Minibinder variants against the DUF3224 domain-containing protein from Actinomycetes

Target sequence: MTSHTASFTVQMAPGAPIDGAADRFSLTKTWTGGAEGTSRGTMLTAGDPETGSAGYIASELFEGSLGGRSGTLALQQLGTMMDGAPALQYVIVPGSGTGDLAGTTGTLEIGEIHDDGRHEVRFTLG

Starting binder sequence: MELVGNNFFVKFVNWFIILTYDQAKLQKDLKEVIAKLTKLDDNTLRVKVRITYEDGKVKTVEQIFKNDGPLKVEVAEFVITPNGKVKER

In silico complex, binder last:
Amino acid sequence: MTSHTASFTVQMAPGAPIDGAADRFSLTKTWTGGAEGTSRGTMLTAGDPETGSAGYIASELFEGSLGGRSGTLALQQLGTMMDGAPALQYVIVPGSGTGDLAGTTGTLEIGEIHDDGRHEVRFTLG
Amino acid sequence: MELVGNNFFVKFVNWFIILTYDQAKLQKDLKEVIAKLTKLDDNTLRVKVRITYEDGKVKTVEQIFKNDGPLKVEVAEFVITPNGKVKER
Repeated sequence: MTSHTASFTVQMAPGAPIDGAADRFSLTKTWTGGAEGTSRGTMLTAGDPETGSAGYIASELFEGSLGGRSGTLALQQLGTMMDGAPALQYVIVPGSGTGDLAGTTGTLEIGEIHDDGRHEVRFTLG
Repeated sequence: MELVGNNFFVKFVNWFIILTYDQAKLQKDLKEVIAKLTKLDDNTLRVKVRITYEDGKVKTVEQIFKNDGPLKVEVAEFVITPNGKVKER
């Protein structure tokens, strides 16, 4: 089991409506540390987050290097919140890797927010 | 397209604020989360989310949002309650 710590910043933008989602957003992330590169993707939401209960799915394509291995990976999230209590699954999609990342699987876990506002993430490869 | 100061943009910004809250709360207990929205020009909004943890440490996450039409809001502040609700103050 191999672990890498990385961090990202994210930019969100609204997207055109789509059936089955309350809102649609594009995401762009810049990754530094154990993962270096960018990812881009889409977030689809349900519910009204102002209430404290809502959810989302997201899919993004990472392009760059992870632990020194270069290629692309698809990353996916399922996030929910119930009365302000969040839960998150964040995974590498099996079979999605290209280049030196072919065959890479694992999970991502959100860590501490850095002093400069970057979100820390730990990759656990399996 | 024009924004009337709150509706379209508030949903978009609310998800940024709530995602920031969720990611911080997944990591550890929070004492206070305040989002401050500041219009930088006719089409540009700065959103700062300040997170105070129960141990007193403070972190700030910021994003600049660009809107296709003019923004009406000049400044707004929101508090995220312990049960995740967003309230203007």

All structures and outcomes described here were predicted by a model, and none was measured in an experiment.

1. The mutation V61I, in the binder's third strand, sent computed binding sharply down relative to the template (the best design so far, here the starting binder). V61 had rested against target I113, whereas the isoleucine candidate could not be placed reliably on the target. Isoleucine is only a methylene larger, so space at this position may be tight.

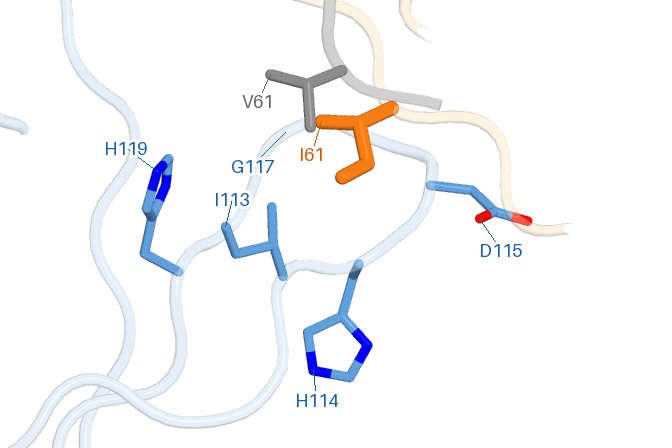
Binder mutation V61I near target I113, H114 and H119, with the old side chain in gray, the new one in orange and target residues in blue. Each close-up shows one of several predicted models, with close polar atoms joined by dashes; the text counts only contacts that most of the models share.

2. With V61Q at the same position, computed binding also fell steeply. A longer, polar side chain replaced the valine beside target I113, and no dependable binding mode emerged. Both replacements were larger than valine, which suggests a preference for a compact side chain. V61 stayed.

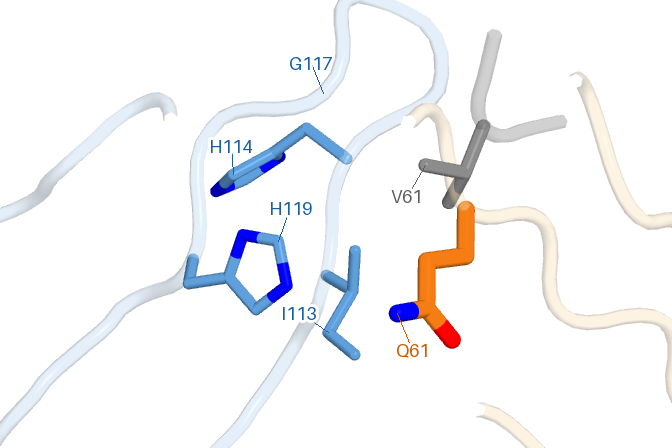
Binder mutation V61Q near target I113, H114, G117 and H119.

3. K11F, in the binder's first helix, brought computed binding far down. The lysine had only grazed target D23 and F25, yet the phenylalanine candidate had no convincing placement. Such light contacts do not explain the loss, though a rigid ring may fit poorly beside the acidic target D23.

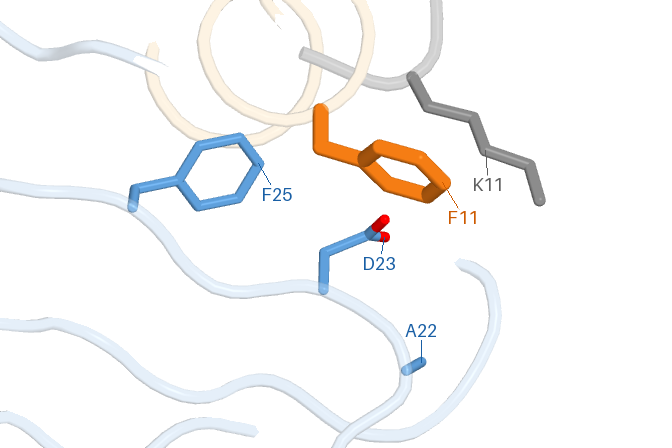
Binder mutation K11F, overlaid on the template's pose, with target A22, D23 and F25.

4. Computed binding dropped heavily with Q27A, in the loop after that helix. Q27 had lain against target G111 and E112, and with alanine the binder's position became uncertain. A methyl group probably lacked the reach and hydrogen-bonding ability to engage this target strand.

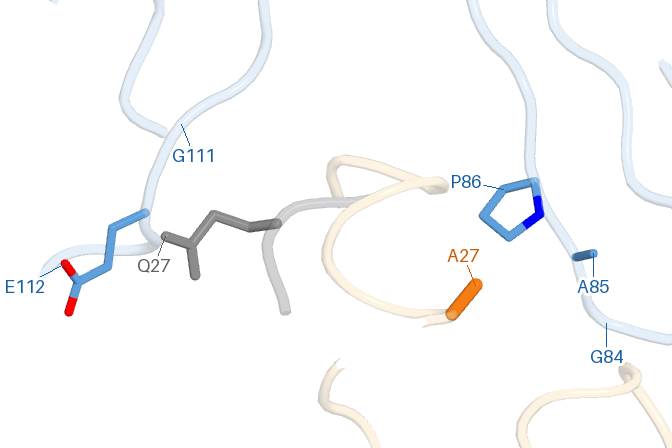
Binder mutation Q27A, overlaid on the template's pose, with target P86, G111 and E112.

5. The helix mutation W15Q took computed binding down by a large margin. The tryptophan had covered target F25, M43, T45, P49, A54, G55 and Y56, while the glutamine candidate gave no trustworthy complex. A small polar amide presumably could not replace the broad indole ring on this largely nonpolar surface.

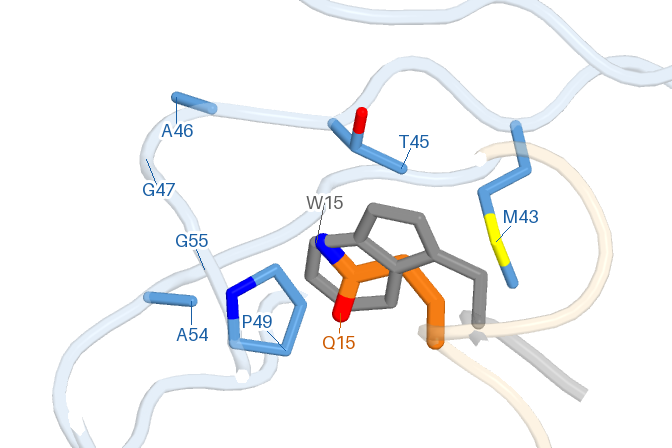
Binder mutation W15Q among target M43, T45, P49, A54 and G55.

6. Computed binding went up with V86I, in the binder's fifth strand. Like valine, isoleucine leaned on target E50 and shared a backbone-to-backbone hydrogen bond with it. Elsewhere, binder L26 gained contact with target A87, and binder N83 with target D83. The larger side chain may have adjusted how the binder sat while preserving the backbone pairing. This candidate became the template.

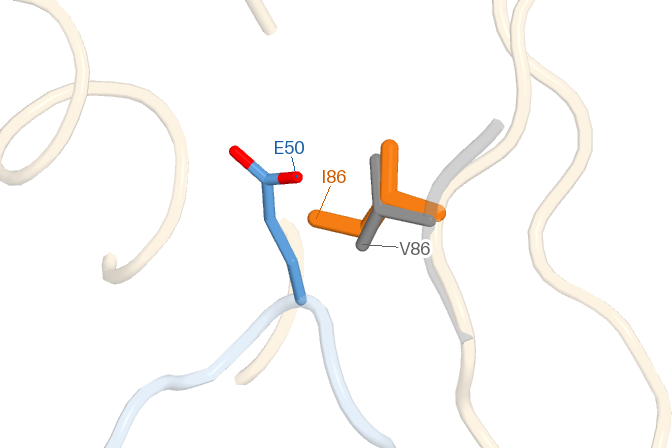
Binder mutation V86I beside target E50.

7. D22S, in the first helix, raised computed binding. The aspartate had pressed against target M81 and P86, which serine only brushed. Binder N14 meanwhile lost its hydrogen bond to target E50 and gained contact with target P49. Removing a charge from a nonpolar patch probably lowered the cost of shedding water. The template now carried V86I and D22S.

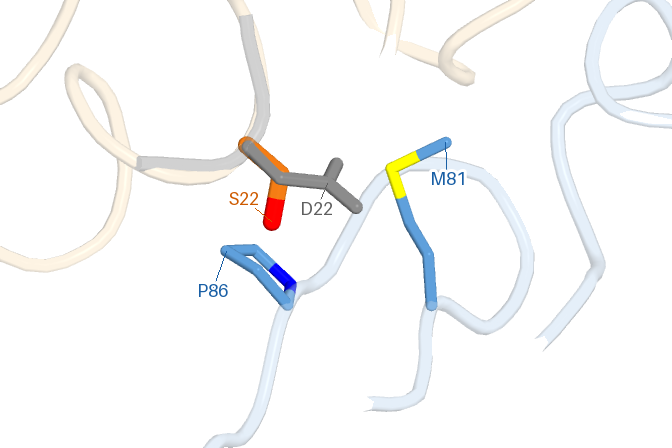
Binder mutation D22S beside target M81 and P86.

8. K25H, a helical turn further on, left computed binding about level. Histidine kept the contact with target P86 but lost the lysine's hydrogen bond to the backbone of target G84. Binder Y21 gained a bond to that same backbone, perhaps compensating, while the backbone of binder I64 lost its bond to target Q11. The template kept K25.

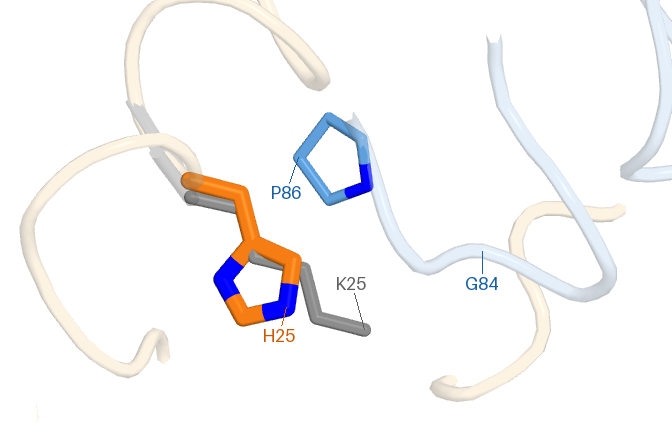
Binder mutation K25H beside target G84 and P86.

9. Computed binding held steady with N14M, also in the first helix. In this template asparagine touched target P49, and methionine reached target E50 as well, while binder Q63 stopped packing against target M12. The added nonpolar reach apparently offered no net benefit, and the mutation was not kept.

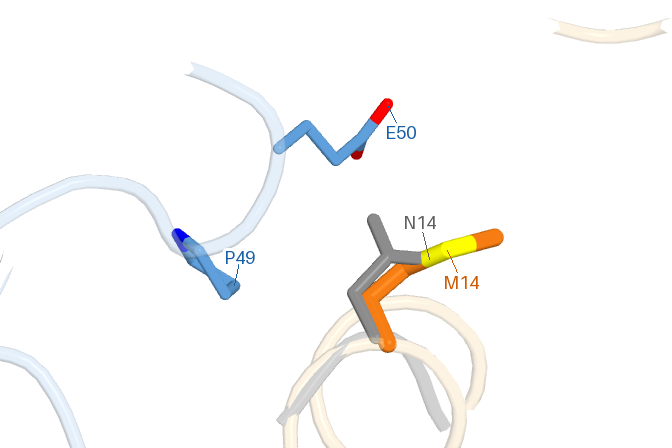
Binder mutation N14M beside target P49 and E50.

10. With Q63F, in the third strand, computed binding went down. Glutamine had sat against target Q11 and M12 and hydrogen-bonded to the latter's backbone, whereas phenylalanine merely skimmed target V10 and Q11. Binder N14, F16 and K59 also lost packing against target P49, M12 and D115, respectively. The bulky ring may have disturbed the fit of the surrounding interface.

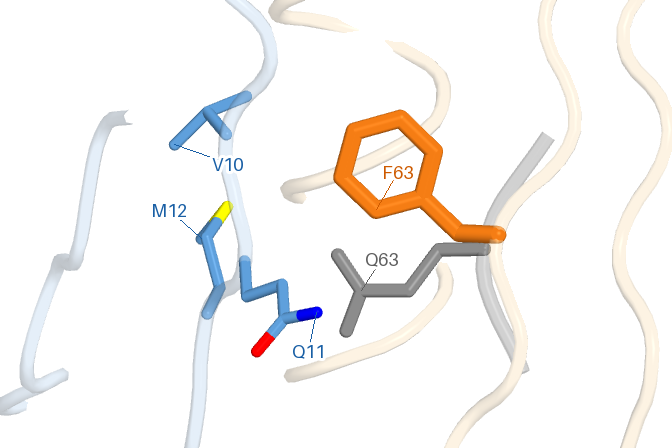
Binder mutation Q63F near target V10, Q11 and M12.

11. Q63A made no real difference to computed binding. Alanine had no lasting contact with the target, and binder N14, F16 and I64 lost their interactions with target P49, M12 and Q11, respectively. The glutamine's hydrogen bond therefore seemed dispensable, pointing to bulk as the likelier problem with phenylalanine. Q63 remained in the template.

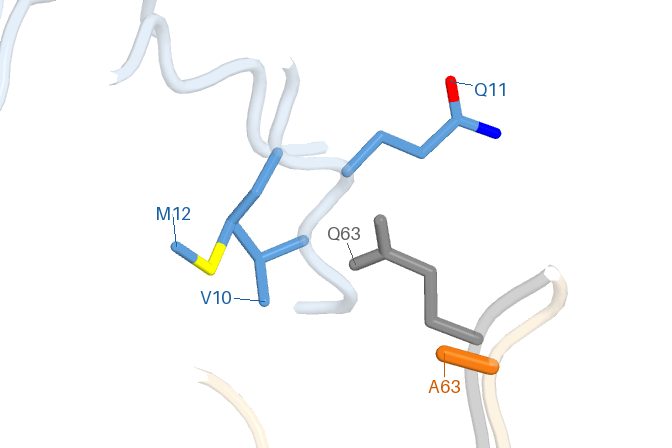
Binder mutation Q63A near target V10, Q11 and M12.

12. The helix candidate K11S roughly matched the template in computed binding. Serine hydrogen-bonded to target D23, which lysine had only grazed, but binder N14 lost contact with target P49 and binder I64 lost its backbone bond to target Q11. Taken with K11F, this suggested that the position accepts polar side chains more readily than an aromatic ring. K11 was retained.

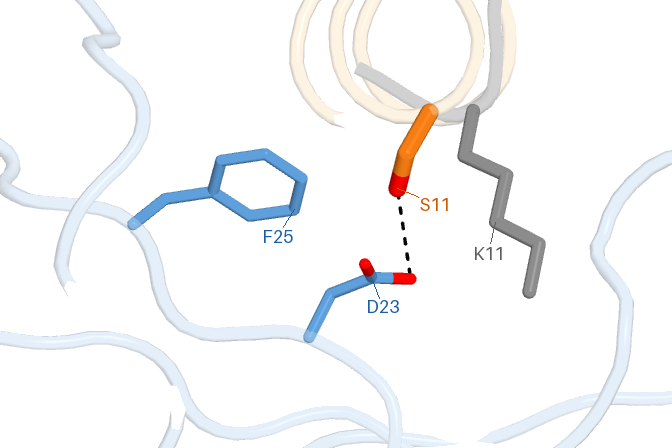
Binder mutation K11S beside target D23 and F25.

13. Computed binding was essentially unchanged by F16I, in the first helix. The ring had packed against target M12, which isoleucine hardly reached. Binder W15 gained contact with target Y56, and binder Q23 with target I113 and the G111 backbone. Binder F12, N14 and L26 lost contact with target A13, P49 and A87, respectively. These shifts may have cancelled out, and the template kept F16.

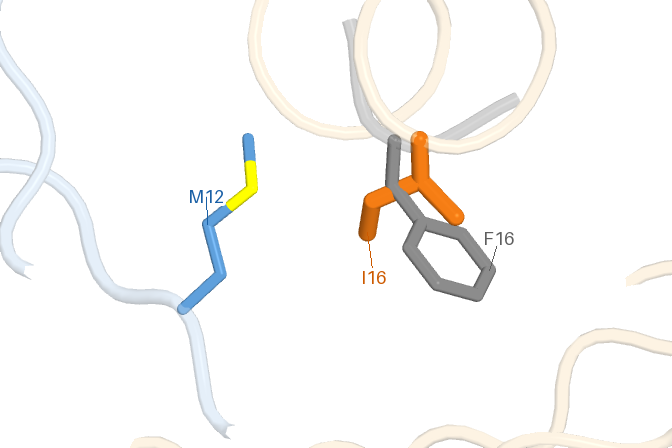
Binder mutation F16I beside target M12.

14. F12A, a turn earlier in the helix, moved computed binding up. Phenylalanine had spanned target M12, A13, P14 and F25, and alanine retained only F25. Binder F8 now reached target P17, binder K11 formed a salt bridge with target D23, and binder N14 traded its contact with target P49 for a hydrogen bond to target E50. Binder Q23 lost its hydrogen bond to target H119. Removing the ring may have let this end of the helix settle more favorably. F12A joined V86I and D22S in the template.

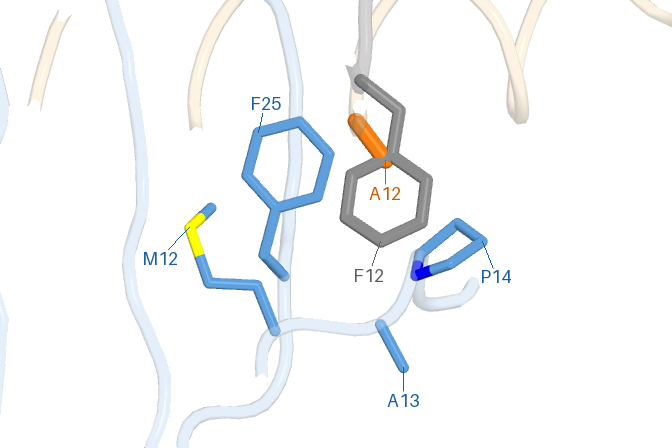
Binder mutation F12A near target M12, A13, P14 and F25.

15. With F8P, early in the helix, computed binding stayed about where it was. Phenylalanine had lain on target P14 and P17, while proline made only glancing contact with target P14 and F25. Binder N14 let go of target E50, but binder K11 gained a salt bridge to target D48, and binder Q23 and K25 added interactions with target H119 and G84, respectively. These gains possibly offset the losses. The mutation was not adopted.

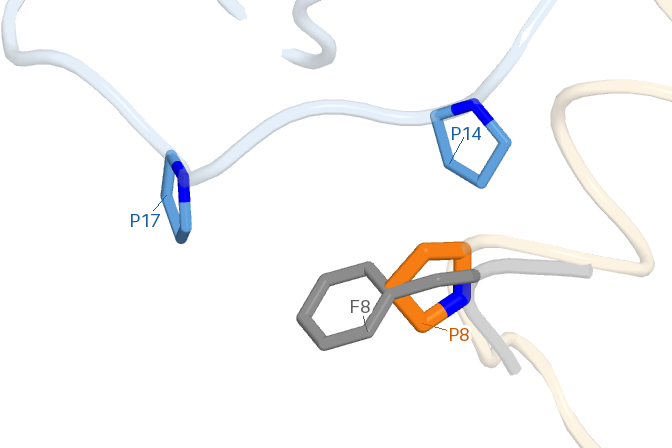
Binder mutation F8P beside target P14 and P17.

16. N14A left computed binding much the same. The asparagine had touched and hydrogen-bonded to target E50, whereas alanine scarcely met target P49 or E50. Since methionine had also been neutral, this helix side chain appeared to contribute little. The template was unchanged.

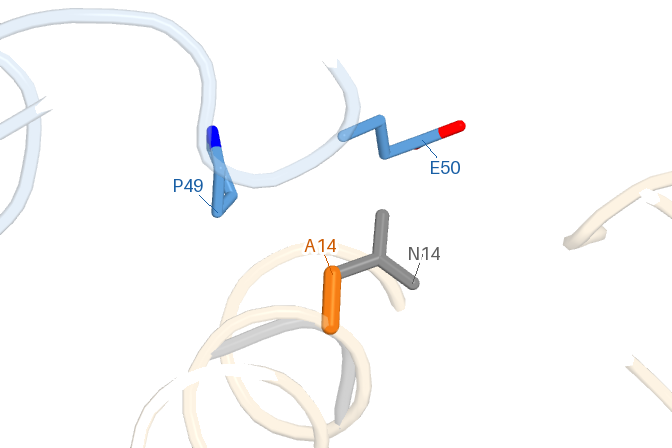
Binder mutation N14A beside target P49 and E50.

17. Computed binding went down with L26K, at the end of the first helix. Leucine had covered target P86, A87 and L88, and lysine kept only P86. Binder K28 lost a salt bridge to target E112, and binder N14 and F16 lost packing, although binder Q23 and K25 gained contacts with target H119 and G84, respectively. A charged side chain probably suited this nonpolar patch less well, and L26 stayed.

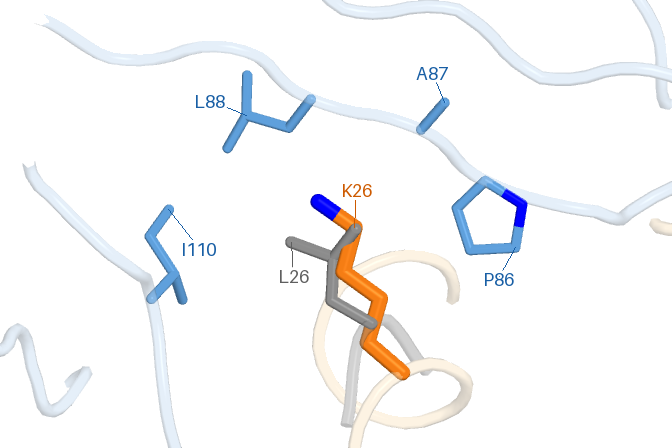
Binder mutation L26K near target P86, A87, L88 and I110.

The best design overall was candidate 14, which carried F12A, D22S and V86I. Its computed binding was far above that of the starting binder, and its interface was predicted with confidence.

Final binder sequence: MELVGNNFFVKAVNWFIILTYSQAKLQKDLKEVIAKLTKLDDNTLRVKVRITYEDGKVKTVEQIFKNDGPLKVEVAEFVITPNGKIKER

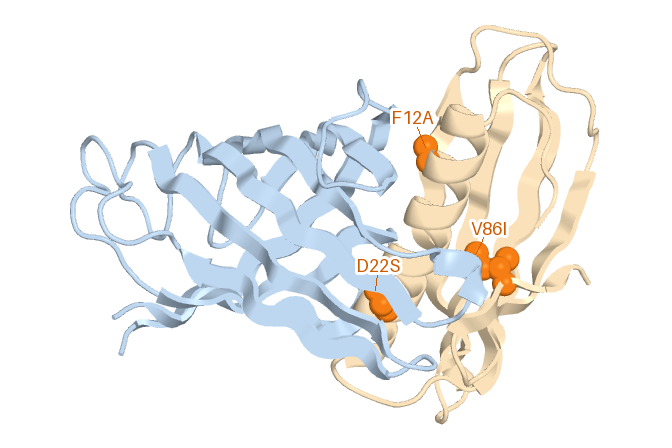
The whole final complex, with the target in pale blue, the binder in pale orange and the side chains that differ from the start as orange spheres.

Against this target, the predictions favored a helix with a nonpolar face: a large aromatic at binder position 15 over target F25, M43 and P49, and leucine at binder position 26 against target P86 to L88. Binder I18, L19 and Y21 added packing but were not varied. Beyond the helix, the predictions favored a compact valine at binder position 61 against target I113, and glutamine at binder position 27, which in the final complex hydrogen-bonded to target E109 and the I110 backbone. The binder's fifth strand paired with the backbone of target E50 and G52, with isoleucine preferred over valine at binder position 86.

Small side chains were favored at binder positions 12 and 22, while positions 8, 14, 16 and 25 tolerated the replacements tried. The predictions argued against charge at binder positions 22 and 26, phenylalanine at 11, 12 or 63, enlarging V61, and shrinking W15 or Q27.